Fitting a nanobody to a strand of an ATP synthase subunit

An isoleucine sits in the middle of this binding site, offering its backbone for hydrogen bonding and its side chain for hydrophobic packing. It belongs to our target, the ATP synthase F1 complex delta/epsilon subunit N-terminal domain-containing protein from Candidatus Gottesmanbacteria. Every structure and binding outcome here comes from computation rather than experiment.

The target sequence is MAPLTLHVRINSPEKVIWEGEAEWVSSENTAVKFDILPMHSNFISVIEKKPIRVKSGGKEESYSFDRSVIYAHKNSVLIYTHI

The starting binder, a 126-residue nanobody, is QVQLQESGGGLVQPGSSLRLSCAASGFTFSKYSMHWVRQAPGKGPEWVSIIFLIADIYNYATSVKGRFSISRDNPSKTLYLQMNSLRPEDSAVYYCARAKNPFFVYFGTTDGLDYRGQGTQVTVSS

In silico complex, binder last:
């Protein structure tokens, strides 16, 4: 079985900020810190000013926005920024 | 006091369309994800659809995808479900629900939903 990864896409209203395959995504909402791994539950979360961390190809990148939405569905993570 | 009132159900033939409405009051409608859930006689509740507090984010149960369309109008505090190509297995009482948590919501499940209305009956039969 091939290694599982997430397909992650970070959008602003004007452009795709980042898109690629990731090992995990991590962030924090007003209630809980969470990690998104392959084969995760389906959920939507609002993120306000907290970092959104993406581990891809062994490297971790961090993104911060005033307000974002993380939409996790199946093996995809869509992140809508500047909302 | 949180209130949700469903309407628009009815008795129709297979292949017909219906549009359900859900009037909301008692909370800041635009800050909550809204859901449709249905329950057929003798069965547990079945999650149908979500529309997030931002109207561009929505999803559907596999059984209704391509036939049902969820929408919301925040100024009028109204949630809608357009149901096309109705089938007998769509027969159920339809409830709207808000997510209990405005900032974090699971979907594809009836867990974490707040039900306040009587529902509206949809019956699809020849």
């Amino acid at each position: 079985m091939a290694p599982l990864t997430l397909h992650v896409r970070i959008n602003s209203p004007e452009k795709v900020i980042w898109e690629g395959e990731a090992e995990w995504v991590s962030s924090e909402n007003t209630a809980v810190k969470f990690d998104i791994l392959p084969m995760h539950s389906n959920f939507i979360s609002v993120i306000e000013k907290k970092p959104i961390r993406v581990k891809s190809g062994g490297k971790e990148e961090s993104y911060s926005f005033d307000r974002s939405v993380i939409y996790a569905h199946k093996n995809s993570v869509l992140i809508y920024t500047h909302i | 006091q949180v209130q949700l009132q469903e309407s628009g159900g009815g008795l129709v033939q297979p292949g017909s369309s219906l549009r359900l409405s859900c009037a909301a009051s008692g909370f800041t409608f635009s800050k909550y994800s809204m859901h449709w859930v249905r329950q057929a006689p003798g069965k547990g509740p079945e999650w149908v659809s979500i529309i997030f507090l931002i109207a561009d984010i929505y999803n559907y149960a596999t059984s209704v995808k391509g036939r049902f369309s969820i929408s919301r109008d925040n100024p009028s505090k109204t949630l809608y479900l357009q149901m096309n190509s109705l089938r007998p297995e769509d027969s159920a009482v339809y409830y709207c629900a808000r997510a209990k948590n405005p900032f974090f919501v699971y979907f594809g499940t009836t867990d974490g939903l707040d039900y306040r209305g009587q529902g509206t009956q949809v019956t699809v039969s020849s």

Numbering runs sequentially along each chain, without an antibody scheme, which makes that isoleucine Ile44. The binder's CDR3 loop lies alongside it like an extra strand, with Phe103, Val105 and Phe107 hydrogen bonding, backbone to backbone, to the target's Val46, Ile44 and Asn42 respectively. The binder's CDR2 loop covers a neighboring target patch that includes Val69, Tyr71, Tyr80 and Ile83. Each round edits the best binder so far, the working design, and is compared with it.

The first round puts leucine in place of Phe52 and histidine in place of Phe103. Phe52 rests on the target's Ile44 and Val69, while Phe103 lies against its backbone partner, Val46. How does predicted binding shift, if at all? It shifts downward, and both edits are dropped. The variant has no reliable bound model. Lost hydrophobic packing is a plausible cause, but neither edit can be blamed alone.

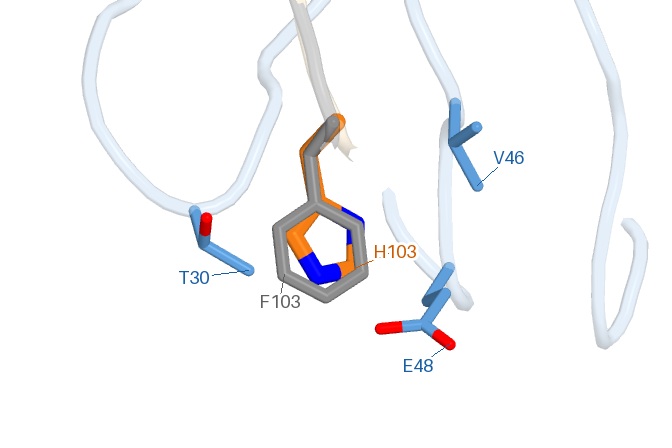
Histidine in place of Phe103 near target Thr30, Val46 and Glu48, with the old side chain gray, the new one orange and the target's residues blue. Here and below, any dashes link polar atoms that lie close in one sampled model; only those that persist from model to model count as bonds in the text.

Next comes tyrosine in place of Phe103, adding a hydroxyl to the ring that touches target Val46. True or false: this variant and the working design bind about equally? True, by prediction, so Phe103 stays. Tyrosine keeps both the backbone bond and the packing with Val46, and its hydroxyl seems to add nothing useful.

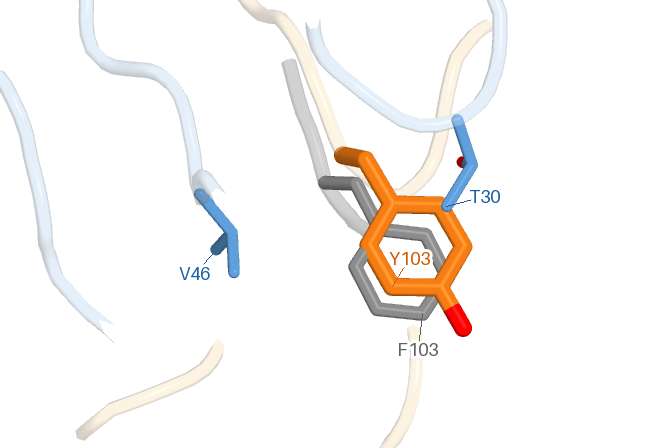
Tyrosine in place of Phe103, beside target Thr30 and Val46.

In CDR2, phenylalanine in place of Tyr58 removes the hydroxyl from a residue that only grazes target Tyr71. Does that cost any binding? No, predicted binding holds, and the working design is unchanged. The new ring is just as peripheral, which probably explains the result. Elsewhere, binder Phe104 loses touch with target Phe34 at no evident cost.

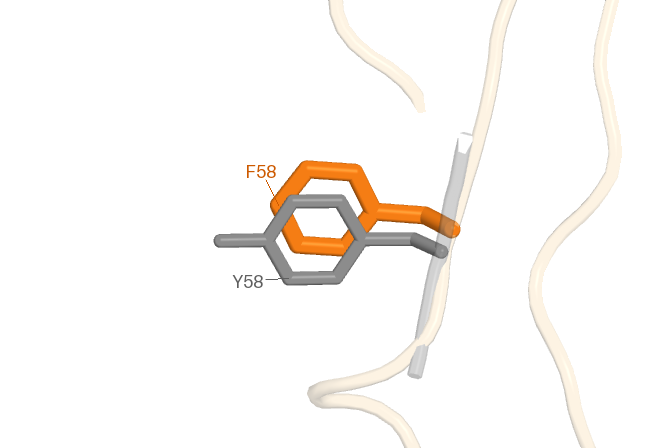
Phenylalanine in place of Tyr58, with no target residue near enough to draw.

The next round pairs leucine in place of Asn59 with isoleucine in place of Val105. Asn59 hydrogen bonds to target Tyr71 and His73, and Val105 pairs with the backbone of target Ile44. Is this variant worth making for tighter binding? No, it is predicted to bind worse and is set aside. Its placement on the target is uncertain. Leucine's side chain cannot hydrogen bond and isoleucine adds bulk at the paired strand, so either could be responsible.

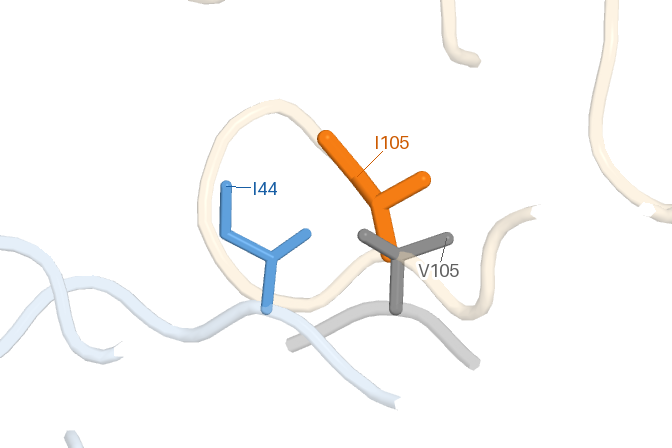
Isoleucine in place of Val105, beside target Ile44.

Within CDR3, isoleucine in place of Asn101 comes with leucine in place of Phe104. Asn101 just brushes target Ala31, whereas Phe104 nestles among target Asn29, Phe34, Phe43 and Ser45. Which way does binding move, if it moves? Downward in the prediction, so neither edit is kept. No dependable pose emerges. Losing the well-packed ring is a reasonable suspect, though the edits are not tested separately.

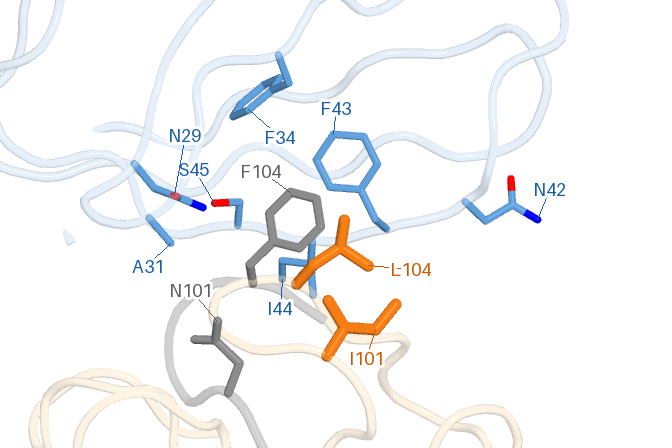
Leucine in place of Phe104 and isoleucine in place of Asn101, with target residues including Asn29, Ala31, Phe34, Phe43 and Ser45.

Now take leucine in place of Val105, the backbone partner of target Ile44. Is it true that the variant binds about as well as the working design? No, it is predicted to bind worse, and valine stays. The complex cannot be modelled with confidence. Leucine is larger and lacks valine's branch next to the backbone, a feature that favors strand shapes, so it may pair less comfortably.

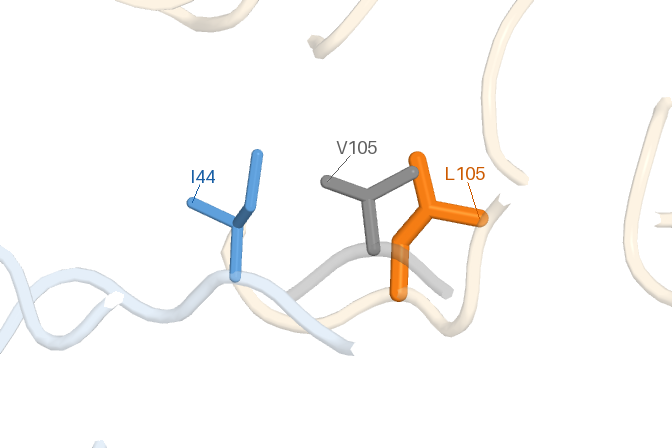
Leucine in place of Val105, next to target Ile44.

Leucine in place of Phe107 changes a side chain that lies against target Asn42, Phe43, Ile44, Tyr71 and His73. Does this cost anything? No, it gains predicted binding, and Leu107 enters the working design. Leucine keeps the backbone bond to Asn42 and all that packing except with His73, while binder Phe104 loses contact with target Phe34. The contacts alone do not explain the gain.

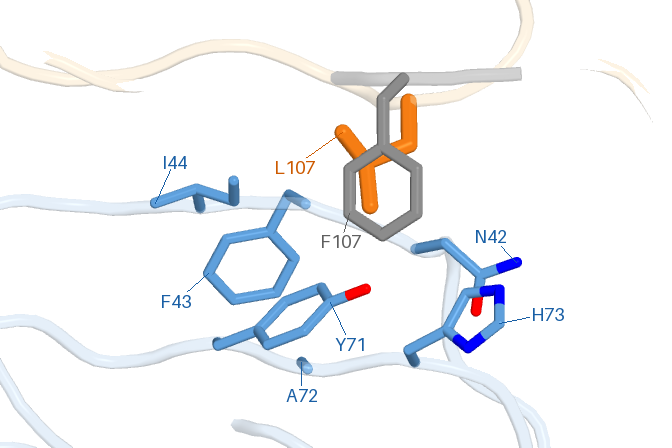
Leucine in place of Phe107, among target Asn42, Phe43, Ile44, Tyr71, Ala72 and His73.

Tryptophan in place of Phe104 enlarges a ring that now rests on target Phe43 and Ser45. Is it worth synthesizing for a tighter grip? No, it is expected to bind worse, so Phe104 remains. Tryptophan touches target Ala31 and Ser45 but gives up Phe43, suggesting that the larger ring system cannot settle in the same spot.

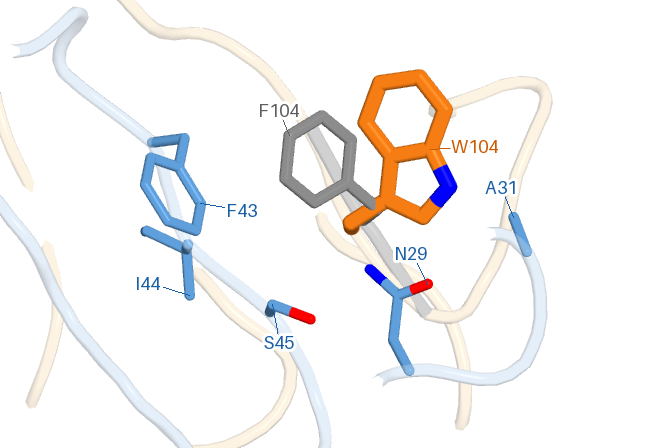
Tryptophan in place of Phe104, with target Asn29, Ala31, Phe43, Ile44 and Ser45.

Valine in place of Leu107 shortens the side chain that meets target Asn42, Phe43, Ile44 and Tyr71. How does computed binding shift? It stays about level, and leucine is retained. Valine preserves the backbone bond and most of the packing but no longer reaches Tyr71. Meanwhile, binder Ile54 picks up target Tyr80, which may offset the loss.

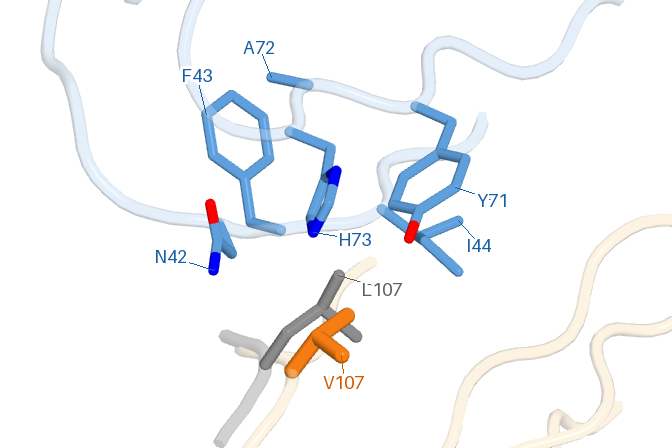
Valine in place of Leu107, with target residues including Asn42, Phe43, Ile44 and Tyr71.

The next round combines leucine in place of Ala55 with glycine in place of Phe103. Ala55 has no lasting contact with the target, while Phe103 meets target Val46 through both backbone and ring. True or false: binding comes out about the same? False, the variant is predicted to bind better, and both edits carry forward. Leu55 reaches target Val69, Tyr80 and Ile83, and Gly103 keeps the backbone bond without any side chain. The added hydrophobic packing could explain the gain, but neither edit can be credited separately.

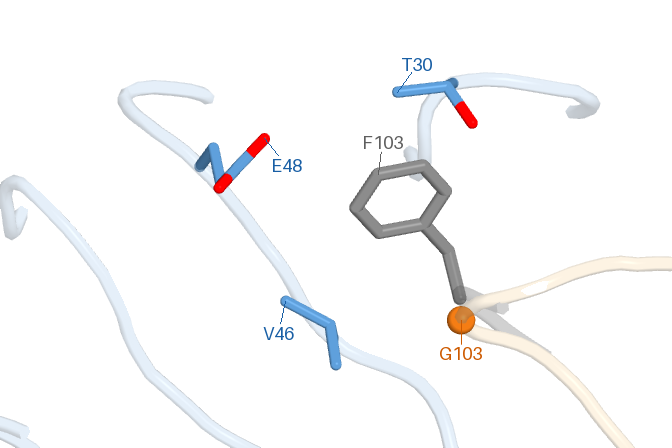
Glycine in place of Phe103, near target Thr30, Val46 and Glu48.

Tyrosine in place of Val105 brings an aromatic ring to the position paired with target Ile44. Is there a price in binding? Yes, the predicted loss is large, and the edit is discarded. No trustworthy bound arrangement is found. Together with the leucine result, this suggests there is little room for bulk here.

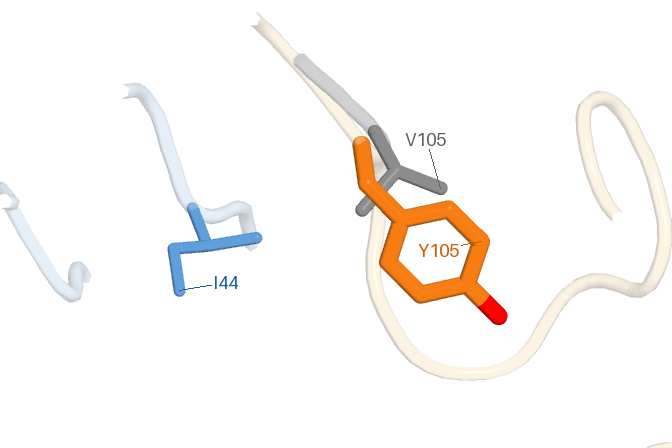
Tyrosine in place of Val105, beside target Ile44.

One position along, tryptophan in place of Tyr106 changes the ring that leans on target Ser41 and Phe43. Is this one worth making for tighter binding? Probably not, since predicted binding looks unchanged, and Tyr106 stays. Tryptophan holds on to Phe43 but loses Ser41, while binder Leu107 gains target His73. Either ring appears able to cover Phe43.

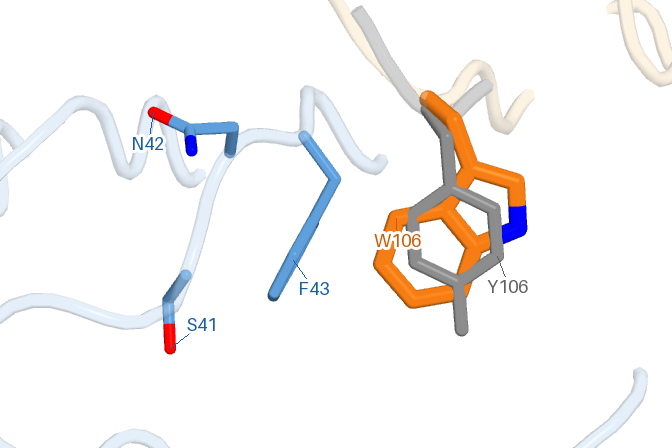
Tryptophan in place of Tyr106, with target Ser41, Asn42 and Phe43.

Threonine in place of Val105 swaps a methyl group for a hydroxyl, again opposite the backbone of target Ile44. What happens to predicted binding? It shifts upward, and Thr105 joins the working design. The backbone bond persists, and binder Phe52 gains contact with target Ser45. However, binder Ile57 and Tyr106 lose target Tyr80 and Ser41 respectively, and binder Asn59 loses its hydrogen bond to target Tyr71. Threonine shares valine's size and branching, which probably preserves the strand, but these mixed changes leave the improvement unexplained.

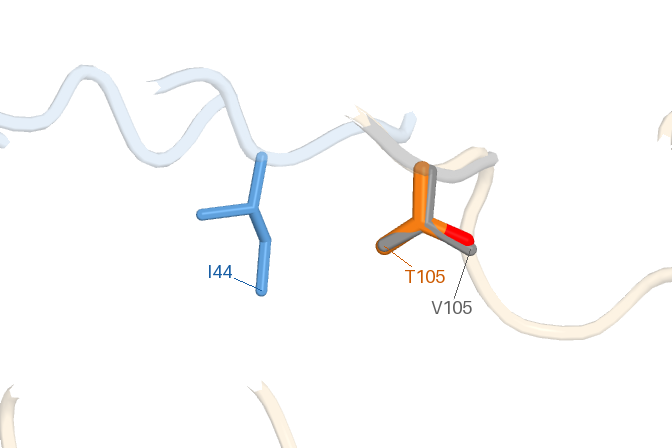
Threonine in place of Val105, next to target Ile44.

Phenylalanine in place of Leu107 returns the starting residue to a spot where leucine touches target Asn42, Phe43, Ile44 and Tyr71. Is it true that the two versions bind about equally? No, the phenylalanine version is predicted to bind better and becomes the working design. The ring keeps leucine's contacts and adds target His73. Binder Ile57 gains packing with target Ile44 and Tyr80, and binder Asn59 recovers its bond to Tyr71. Since leucine was favored earlier, the preference here seems to depend on the intervening edits at binder positions 55, 103 and 105.

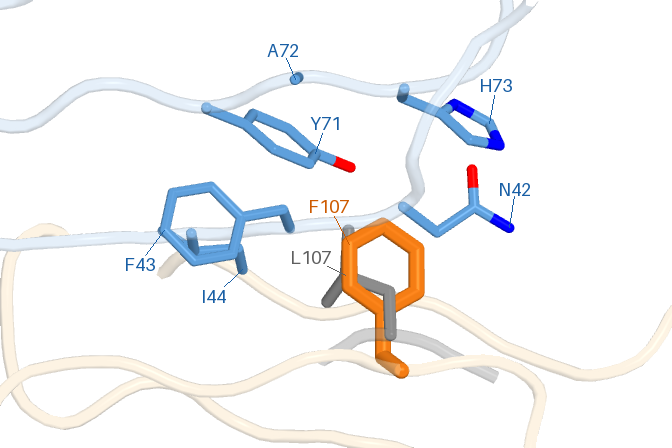
Phenylalanine in place of Leu107, among target Asn42, Phe43, Ile44, Tyr71, Ala72 and His73.

Tyrosine in place of Phe104 adds a hydroxyl to a ring now surrounded by target Asn29, Ala31, Phe43 and Ser45. Does it cost us anything? No, computed binding holds, though without a gain Phe104 stays. Tyrosine touches the same residues, so the six-membered ring is probably what matters.

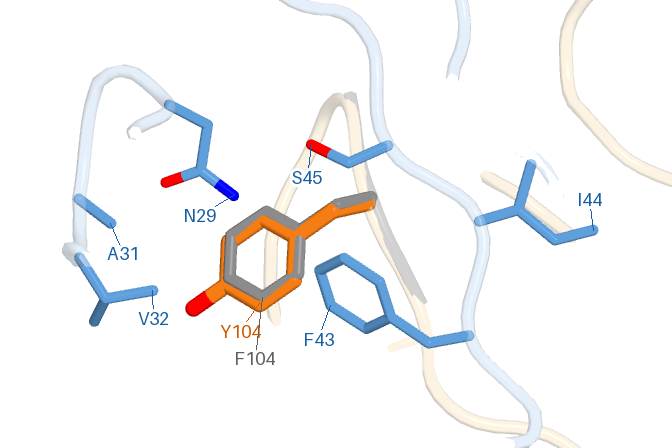
Tyrosine in place of Phe104, with target residues including Asn29, Ala31, Phe43 and Ser45.

Back in CDR2, isoleucine in place of Phe52 changes a side chain spanning target Ile44, Ser45, Val46 and Val69. Is it worth synthesizing for tighter binding? No, it is predicted to bind far worse, and Phe52 is kept. Isoleucine reaches only Ile44. Binder Ile57 also loses Ile44, and binder Phe104 loses target Asn29 and Ala31, suggesting that the broad ring helps seat both loops.

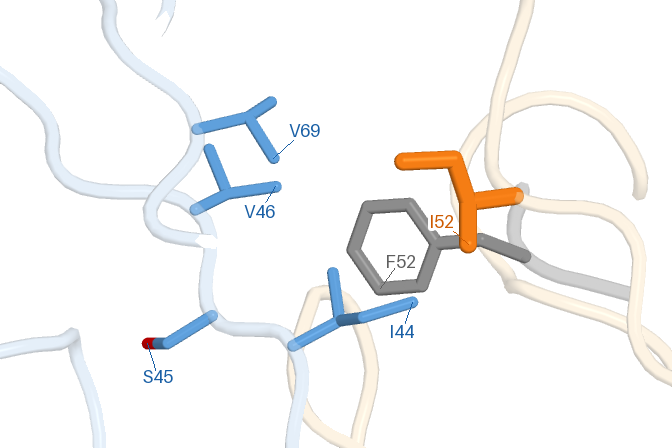
Isoleucine in place of Phe52, with target Ile44, Ser45, Val46 and Val69.

The best design overall has leucine in place of Ala55, glycine in place of Phe103 and threonine in place of Val105. It is predicted to bind far better than the start, with a confidently modelled interface.

Its sequence is QVQLQESGGGLVQPGSSLRLSCAASGFTFSKYSMHWVRQAPGKGPEWVSIIFLILDIYNYATSVKGRFSISRDNPSKTLYLQMNSLRPEDSAVYYCARAKNPGFTYFGTTDGLDYRGQGTQVTVSS

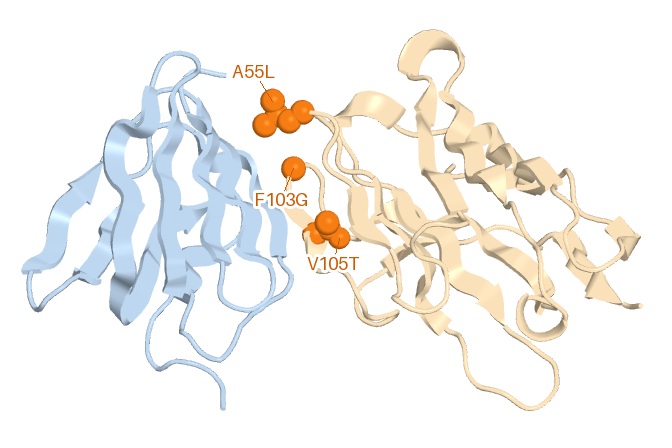
The whole final complex, with the target pale blue, the binder pale orange and the side chains that differ from the start as orange spheres.

For this target, the predictions favor a binder whose positions 103, 105 and 107 pair with the backbone of target Val46, Ile44 and Asn42. Position 103 can do without a side chain, at least alongside Leu55. Position 105 does best small and branched next to the backbone, with threonine ahead of valine. Position 107 suits a hydrophobic residue whose best size depends on its neighbors, with phenylalanine preferred in the final setting.

Around that pairing, the predictions favor aromatic rings on the binder: phenylalanine at 52 over target Ile44 and Val69, phenylalanine or tyrosine at 104, and tyrosine or tryptophan at 106, the last two positions against target Phe43. In the best model, binder Ile54, Leu55 and Ile57 cover the hydrophobic patch of target Val69, Tyr71, Tyr80 and Ile83, while binder Asn59 hydrogen bonds to Tyr71. The predictions argue against leucine or tyrosine at 105, tryptophan at 104, and trading the ring at 52 for a smaller aliphatic side chain.